The starting design was a 117-residue nanobody (VHH) modeled against thioredoxin from Helicobacter.

Target sequence: MIENIDSKRFYEVIKQGCVVVDFSAPWCPDCRAIDPMLEVLAQEFAGKITIFKVSFDTQTHLKDELNIRKIPTLIFYKDGKEVGERLIEPHSIESIRSAFNTLL

Starting nanobody: QLQLVESGGGLVQAGGSMRLSCAASGSVRTPVMGWHRQAPGKQRELVAAIYGGELYYDDSVKGRFTISRDNTKNTVYLQMNSLKVEDTAVYYCARYILDDDGWDFYWGQGTQVTVSS

Predicted complex (target, then binder):
Amino acid sequence: MIENIDSKRFYEVIKQGCVVVDFSAPWCPDCRAIDPMLEVLAQEFAGKITIFKVSFDTQTHLKDELNIRKIPTLIFYKDGKEVGERLIEPHSIESIRSAFNTLL
Amino acid sequence: QLQLVESGGGLVQAGGSMRLSCAASGSVRTPVMGWHRQAPGKQRELVAAIYGGELYYDDSVKGRFTISRDNTKNTVYLQMNSLKVEDTAVYYCARYILDDDGWDFYWGQGTQVTVSS
């Protein structure tokens, strides 16, 4: 199960390794649609990529700081640095997997 | 400007029931309507929400709380049954509007729900 984190933990977890952060909300149908895809990918990339979830509607300062206005949005971090392009409202597991492979 | 008017909070004994209401002023309809709560010393958490025809409930309230709406009154309700001391919190009505730039958030002022043992 993918851990939900707040802003403080967000800044802690992105510092090292390959990290993917999913800005999401439970009421969001597009977010719910990719949740099972992310569960599959979390297992597939276990030990290589760690996935975290941030609540879009409770972590409002963080979403504003990162300029996140649409959900789901996936942001990719490598050793504390945001890398690549964000995935905004992705629809397929293959598009997400491709971005995961690029992160590595 | 969207203003949210909450009502229905107060003191109730454990096992009791309470219904919260939240009416929006003006003619603006919000596609997402919800309730959050914040217990003392805790972060605000989502309790329940409606988006279109889909409902969400936090696991801690499933089977006890029911969210509903009346679109003719632009009002959202939270029926809370089998209340527990752990449900004690300030409850906030939330409404979200999607525009071209993304989601905008609107909050009520909150209503206190106190569940005594």

The nanobody sat around target Trp27, packing against it with Val32, Ala49, Tyr51 and Trp103, while Leu46 and Tyr56 covered target Pro26. In CDR3, Tyr96 hydrogen-bonded to target Asp57, Trp103 paired backbones with target Arg69, and Phe105 lay across target Phe56, Asp57, Thr60 and Lys63.

Numbering is sequential along each chain, and residues belong to the binder unless marked as the target's. All structures were computed, and every statement about binding is a prediction from a modeled interface, not a measurement.

## Design 1: Y96V, G102Q

With Y96V and G102Q, the design ranked lower than the start. Tyr96 had packed against and hydrogen-bonded to target Asp57, while Gly102 only grazed target Arg69 and Lys70. Valine cannot make that side-chain bond, a plausible cost, but no reliable pose emerged and the two mutations were not separated.

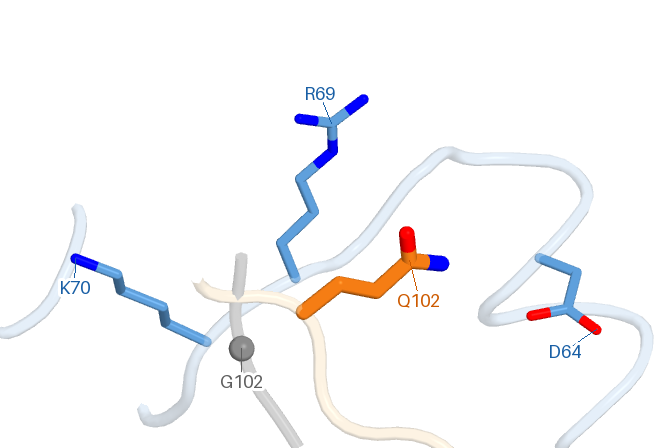
G102Q near target Asp64, Arg69 and Lys70, with the old residue in gray, the new in orange and the target's in blue. The close-ups each come from a single predicted structure, whose polar contacts are dashed; only those that persist from model to model count as bonds in the text.

## Design 2: D101F

D101F left predicted binding essentially unchanged. Like the aspartate, the phenylalanine only brushed target Arg69, now along with target Lys70, so the ring apparently found little to pack against. Trp103 gained a backbone hydrogen bond to that arginine, but the start remained the incumbent.

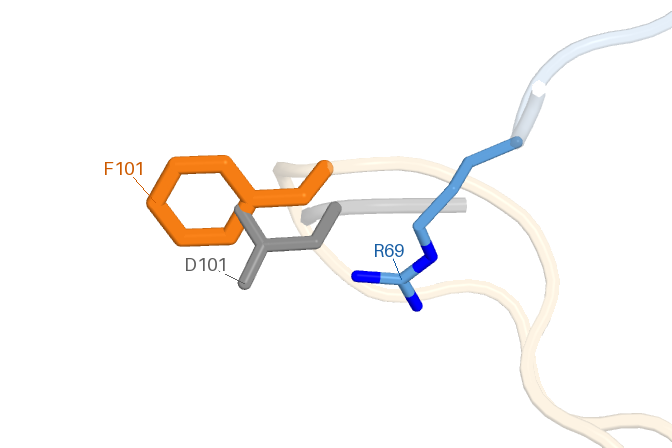
D101F beside target Arg69.

## Design 3: Y51M, Y96Q, W103F, F105I

Combining Y51M, Y96Q, W103F and F105I greatly reduced predicted binding. Four aromatic residues that had covered the target from Trp27 across to Lys63 became smaller or non-aromatic, and the nanobody could not be placed with confidence. Lost packing is a likely cause, though no single mutation can be blamed.

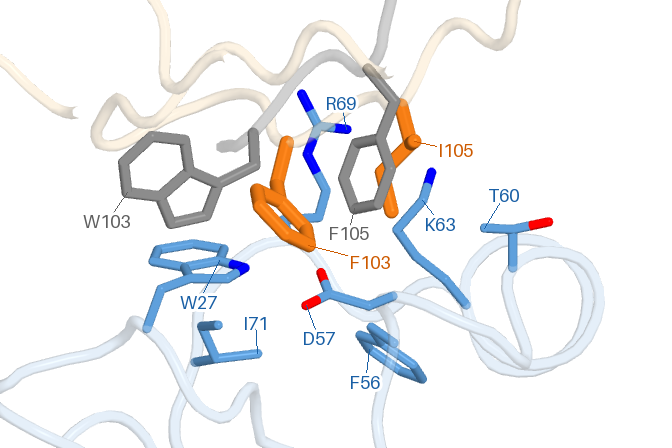
W103F and F105I among target Trp27, Phe56, Asp57, Thr60 and Lys63.

## Design 4: A49Y, E54F, Y56L, F105Y

The design carrying A49Y, E54F, Y56L and F105Y ranked far lower than the start. Ala49 had sat against target Trp27, where tyrosine may not fit, and Tyr56 and Phe105 had also supplied packing. Glu54 had been peripheral. Without a dependable model of the complex, crowding remained only one possible explanation.

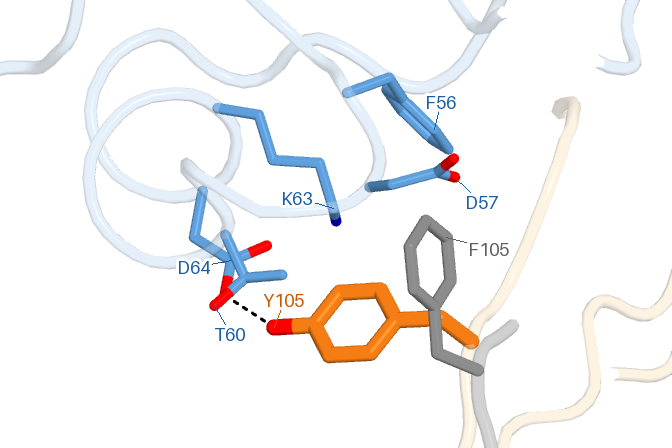
F105Y near target Phe56, Asp57, Thr60 and Lys63.

## Design 5: W103M

W103M alone was predicted to impair binding severely. The tryptophan had packed against target Trp27 and Phe56 while its backbone bonded to that of target Arg69. Methionine gave no credible pose, suggesting that a flexible chain cannot replace the broad, rigid ring in seating CDR3.

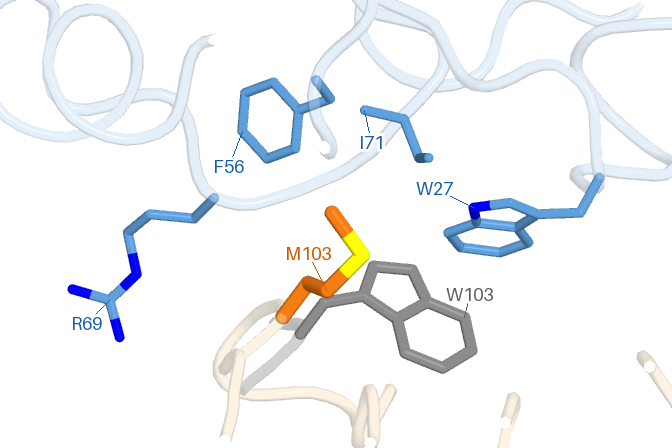
W103M among target Trp27, Phe56, Arg69 and Ile71.

## Design 6: F105Q

F105Q improved predicted binding, and this design became the incumbent. The phenylalanine's packing gave way to hydrogen bonds from glutamine to target Thr60 and the backbone of target Asp57. This largely polar patch seemed to suit an amide better than a hydrophobic ring. Nearby, Tyr96 shifted its packing from target Asp57 to target Phe56, and Gly102 and Trp103 gained backbone hydrogen bonds to target Arg69.

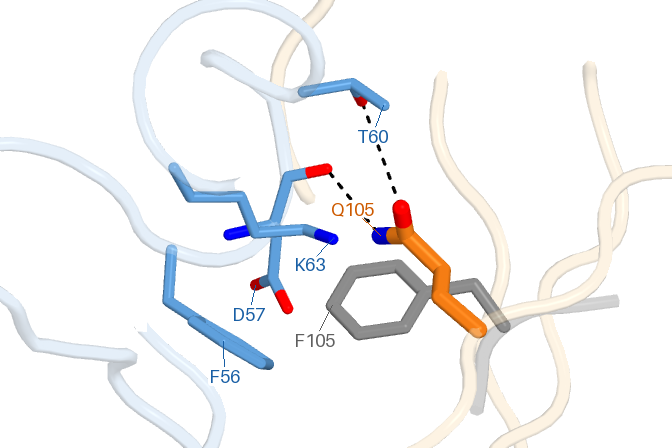
F105Q beside target Phe56, Asp57, Thr60 and Lys63.

## Design 7: Y56F

Y56F ranked about level with the incumbent and was not kept. Either ring rested on target Pro26, so the hydroxyl appeared dispensable. Gly102 lost its backbone bond to target Arg69 at no evident cost.

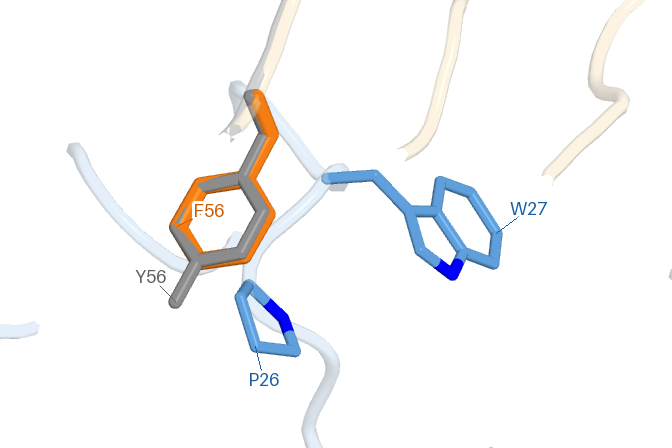
Y56F beside target Pro26 and Trp27.

## Design 8: Y51F, Y56V, Y96K, G102S

Predicted binding was much weaker with Y51F, Y56V, Y96K and G102S. Tyr96 had packed against target Trp27 and Phe56 and bonded to target Asp57. Lysine might pair with that aspartate, but would replace a ring with a charge in an aromatic cluster. The complex was too uncertain to distinguish this from the effects of the other mutations.

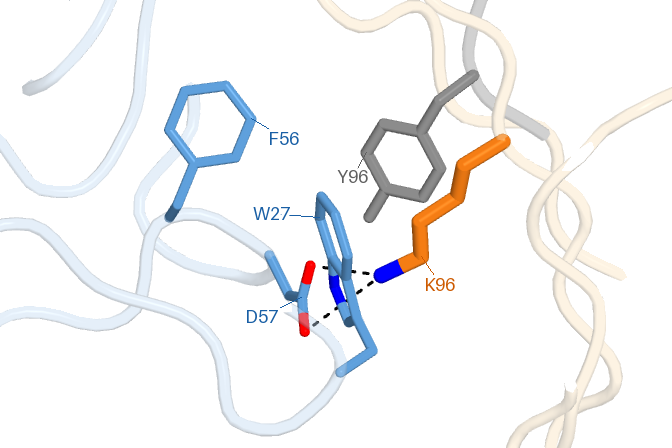
Y96K among target Trp27, Phe56 and Asp57.

## Design 9: Y51Q, D101I

Y51Q with D101I underperformed the incumbent in silico. Gln51 kept the tyrosine's contact with target Pro29 but lost target Trp27, and Gln105 lost its bond to target Thr60. Ile101 now packed against target Arg69, which was apparently too little to compensate.

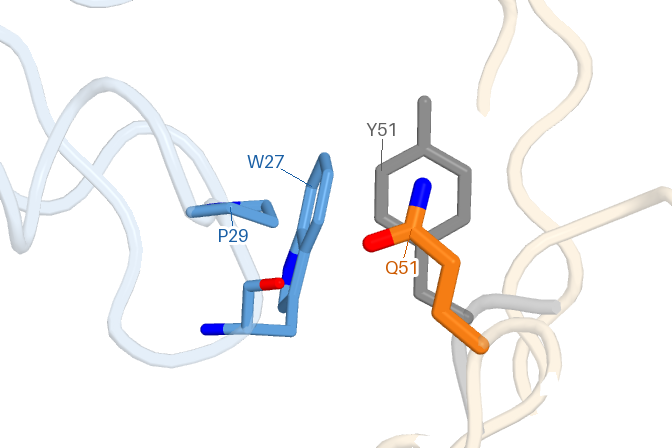
Y51Q beside target Trp27 and Pro29.

## Design 10: Y51R, L55T, Y56F, D101L

Together, Y51R, L55T, Y56F and D101L ranked higher, and all four were carried forward. Where Tyr51 had packed against target Trp27 and Pro29, Arg51 hydrogen-bonded to the backbone of that tryptophan. The binder's Phe56 extended its contacts from target Pro26 to target Trp27 and Arg32 as well. Position 55 still made no lasting contact, and position 101 stayed marginal. Since Y56F alone had been neutral, arginine's long reach to the backbone is an attractive explanation, but it was not tested in isolation.

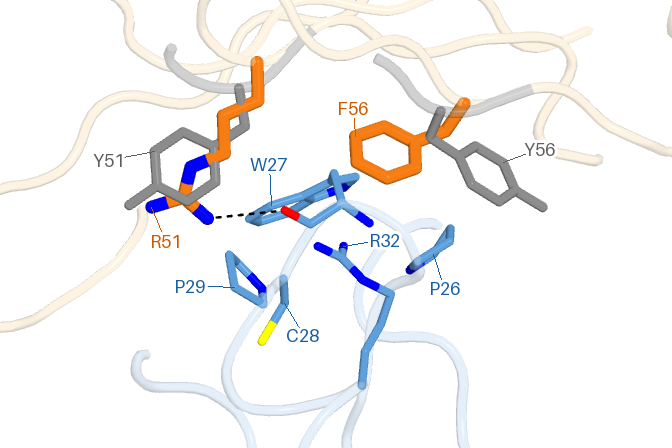
Y51R and Y56F around target Pro26, Trp27, Pro29 and Arg32.

## Design 11: L101D, Q105F

The reversions L101D and Q105F reduced predicted binding. Either residue at 101 only skimmed target Arg69 and Lys70. Phe105 recovered its original packing but gave up the bond to the backbone of target Asp57. Tyr96 also lost its hydrogen bond to that aspartate and its contact with target Phe56, and Gly102 lost its bond to target Arg69.

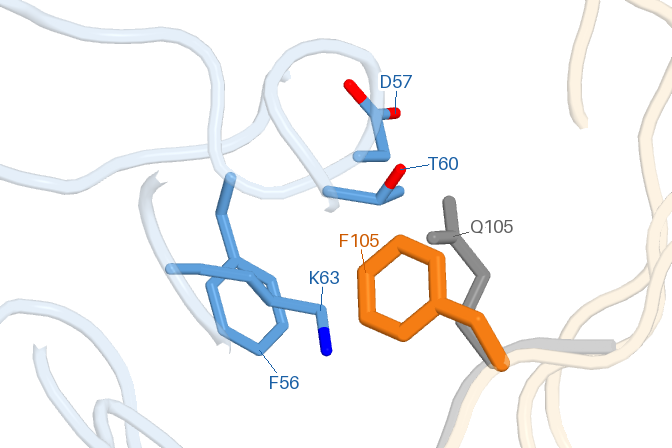
Q105F against target Phe56, Asp57, Thr60 and Lys63.

## Design 12: Q105F

On its own, Q105F also ranked lower than the incumbent. The ring lay against target Asp57 and Thr60 but could not supply glutamine's hydrogen bond. Tyr96 again moved its packing from target Phe56 to target Asp57, and Asp104 lost a salt bridge to target Arg69. Position 105 thus seemed to influence how neighboring CDR3 residues sat.

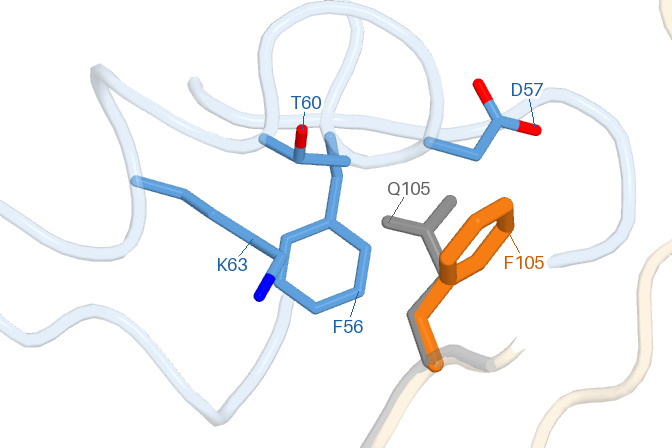
Q105F near target Phe56, Asp57, Thr60 and Lys63.

## Design 13: F56L, D104F

F56L and D104F made predicted binding far weaker. The binder's Phe56 had spanned target Pro26, Trp27 and Arg32, and Asp104 had paired with target Arg69. Leucine offers less flat surface and phenylalanine cannot form a salt bridge, so either could be responsible. No trustworthy pose was available to decide.

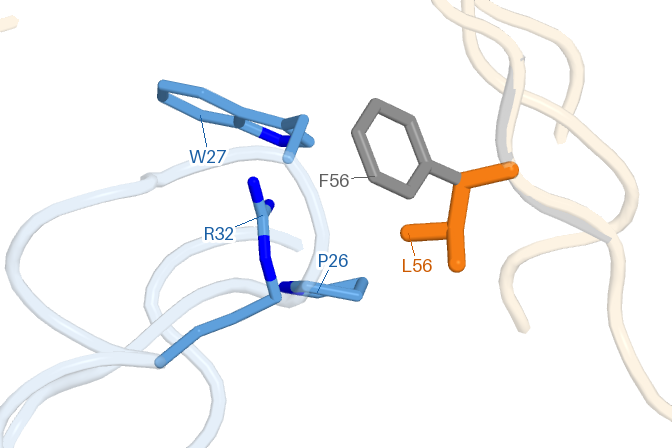
F56L overlaid on the incumbent's pose, near target Pro26, Trp27 and Arg32.

## Design 14: D99Q, W103L

The pair D99Q and W103L underperformed in silico by a wide margin. It removed both the charge that tied Asp99 to target Arg69 and the ring that met target Trp27 and Phe56, and the binding mode became uncertain. Given the result for W103M, losing the tryptophan may have been enough.

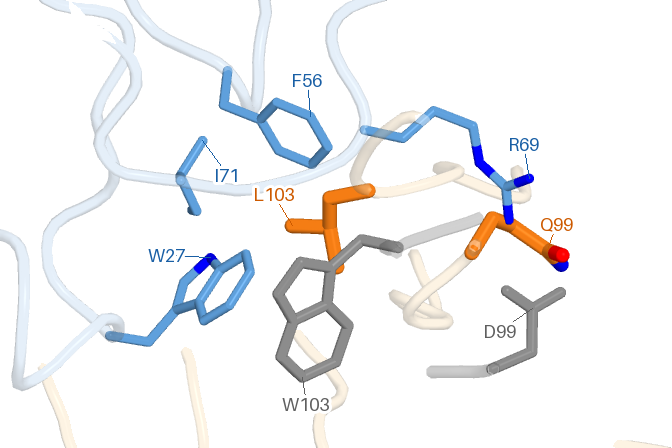
W103L and D99Q overlaid on the incumbent's pose, with target Trp27, Phe56, Arg69 and Ile71.

## Design 15: Q105H

Q105H was predicted to impair binding. Histidine rested against target Thr60 and Lys63 without bonding to the backbone of target Asp57. As with Q105F, Tyr96 lost target Phe56 and Asp104 lost its salt bridge. Polarity alone seemed insufficient, so glutamine's reach and geometry probably mattered.

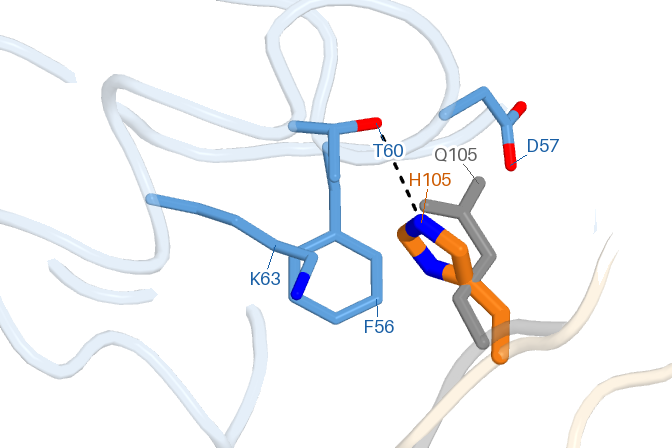
Q105H beside target Phe56, Asp57, Thr60 and Lys63.

## Design 16: R51L, W103Y

With R51L and W103Y, the design ranked far lower. Leucine cannot reproduce the bond from Arg51 to the backbone of target Trp27, and tyrosine offers target Trp27 and Phe56 a smaller ring than tryptophan. Modeling produced no convincing complex, leaving each mutation's share unknown.

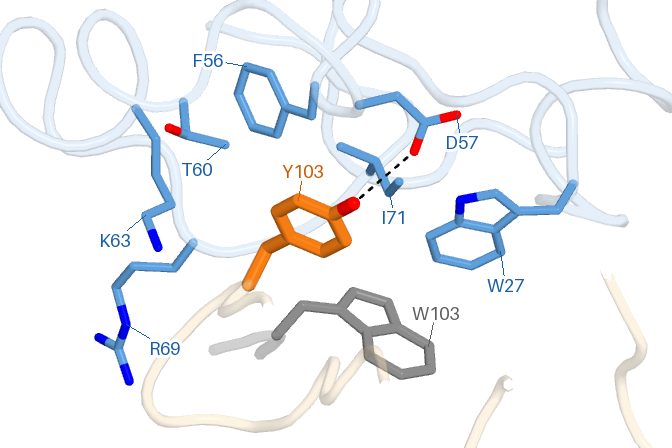
W103Y with target Trp27, Phe56, Arg69 and neighboring residues.

## Design 17: M33S, D104T

Predicted binding was stronger with M33S and D104T, making this design the incumbent. Thr104 replaced the aspartate's salt bridge to target Arg69 with a hydrogen bond, so a negative charge was apparently unnecessary there. Neither residue at 33 made consistent contact with the target. These contacts do not explain the gain, which could have come from either mutation.

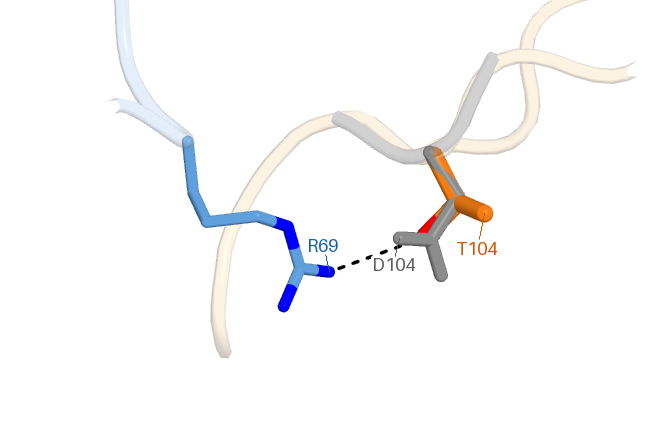
D104T beside target Arg69.

## Design 18: V32M, G102L

V32M and G102L sharply reduced predicted binding. Val32 had fitted against target Trp27, while Gly102 lay at the fringe of target Arg69 and Lys70. Methionine may have crowded the tryptophan, or leucine may have restricted a CDR3 turn, but there was no reliable pose to support either idea.

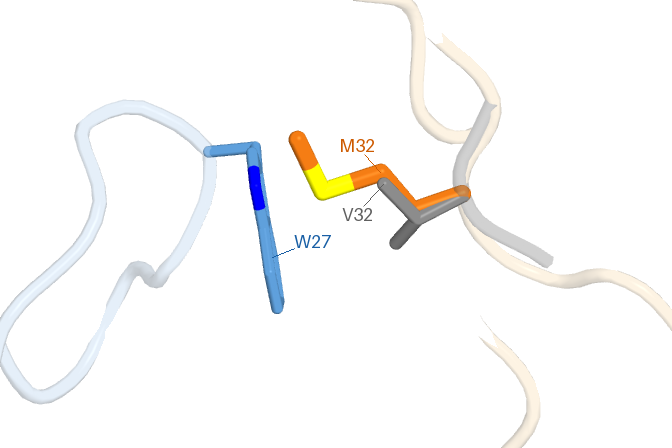
V32M overlaid on the incumbent's pose, beside target Trp27.

## The final design and what the target favors

Design 17 was the best overall and ranked far higher than the start, carrying M33S, Y51R, L55T, Y56F, D101L, D104T and F105Q. Its interface was modeled with confidence.

Final sequence: QLQLVESGGGLVQAGGSMRLSCAASGSVRTPVSGWHRQAPGKQRELVAAIRGGETFYDDSVKGRFTISRDNTKNTVYLQMNSLKVEDTAVYYCARYILDDLGWTQYWGQGTQVTVSS

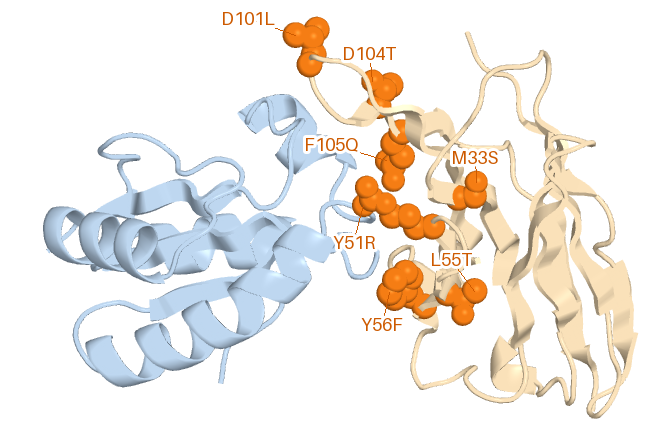
The final complex, with the target in pale blue, the binder in pale orange and side chains that differ from the start as orange spheres.

The predictions favored enclosing target Trp27 with small side chains at 32 and 49 and aromatic rings at binder positions 56, 96 and 103. Trp103 had the clearest support, as every design replacing it ranked far lower, including a single mutant. Tyrosine and phenylalanine were about equivalent at 56.

Around that core, they favored well-placed polar groups. Glutamine at 105 bonded to the backbone of target Asp57 and outranked both phenylalanine and histidine. The best design also had Arg51 bonding to the backbone of target Trp27, Tyr96 to target Asp57, Glu54 to target Arg32, and Asp99 and Thr104 to target Arg69, although their separate contributions were not established. Position 101 appeared tolerant.

The predictions argued most directly against replacing Trp103 or Gln105. On the weaker evidence of combined mutations, they also disfavored aliphatic residues at 56, removing Tyr96, and adding bulk at 32, 49, 102 or 104.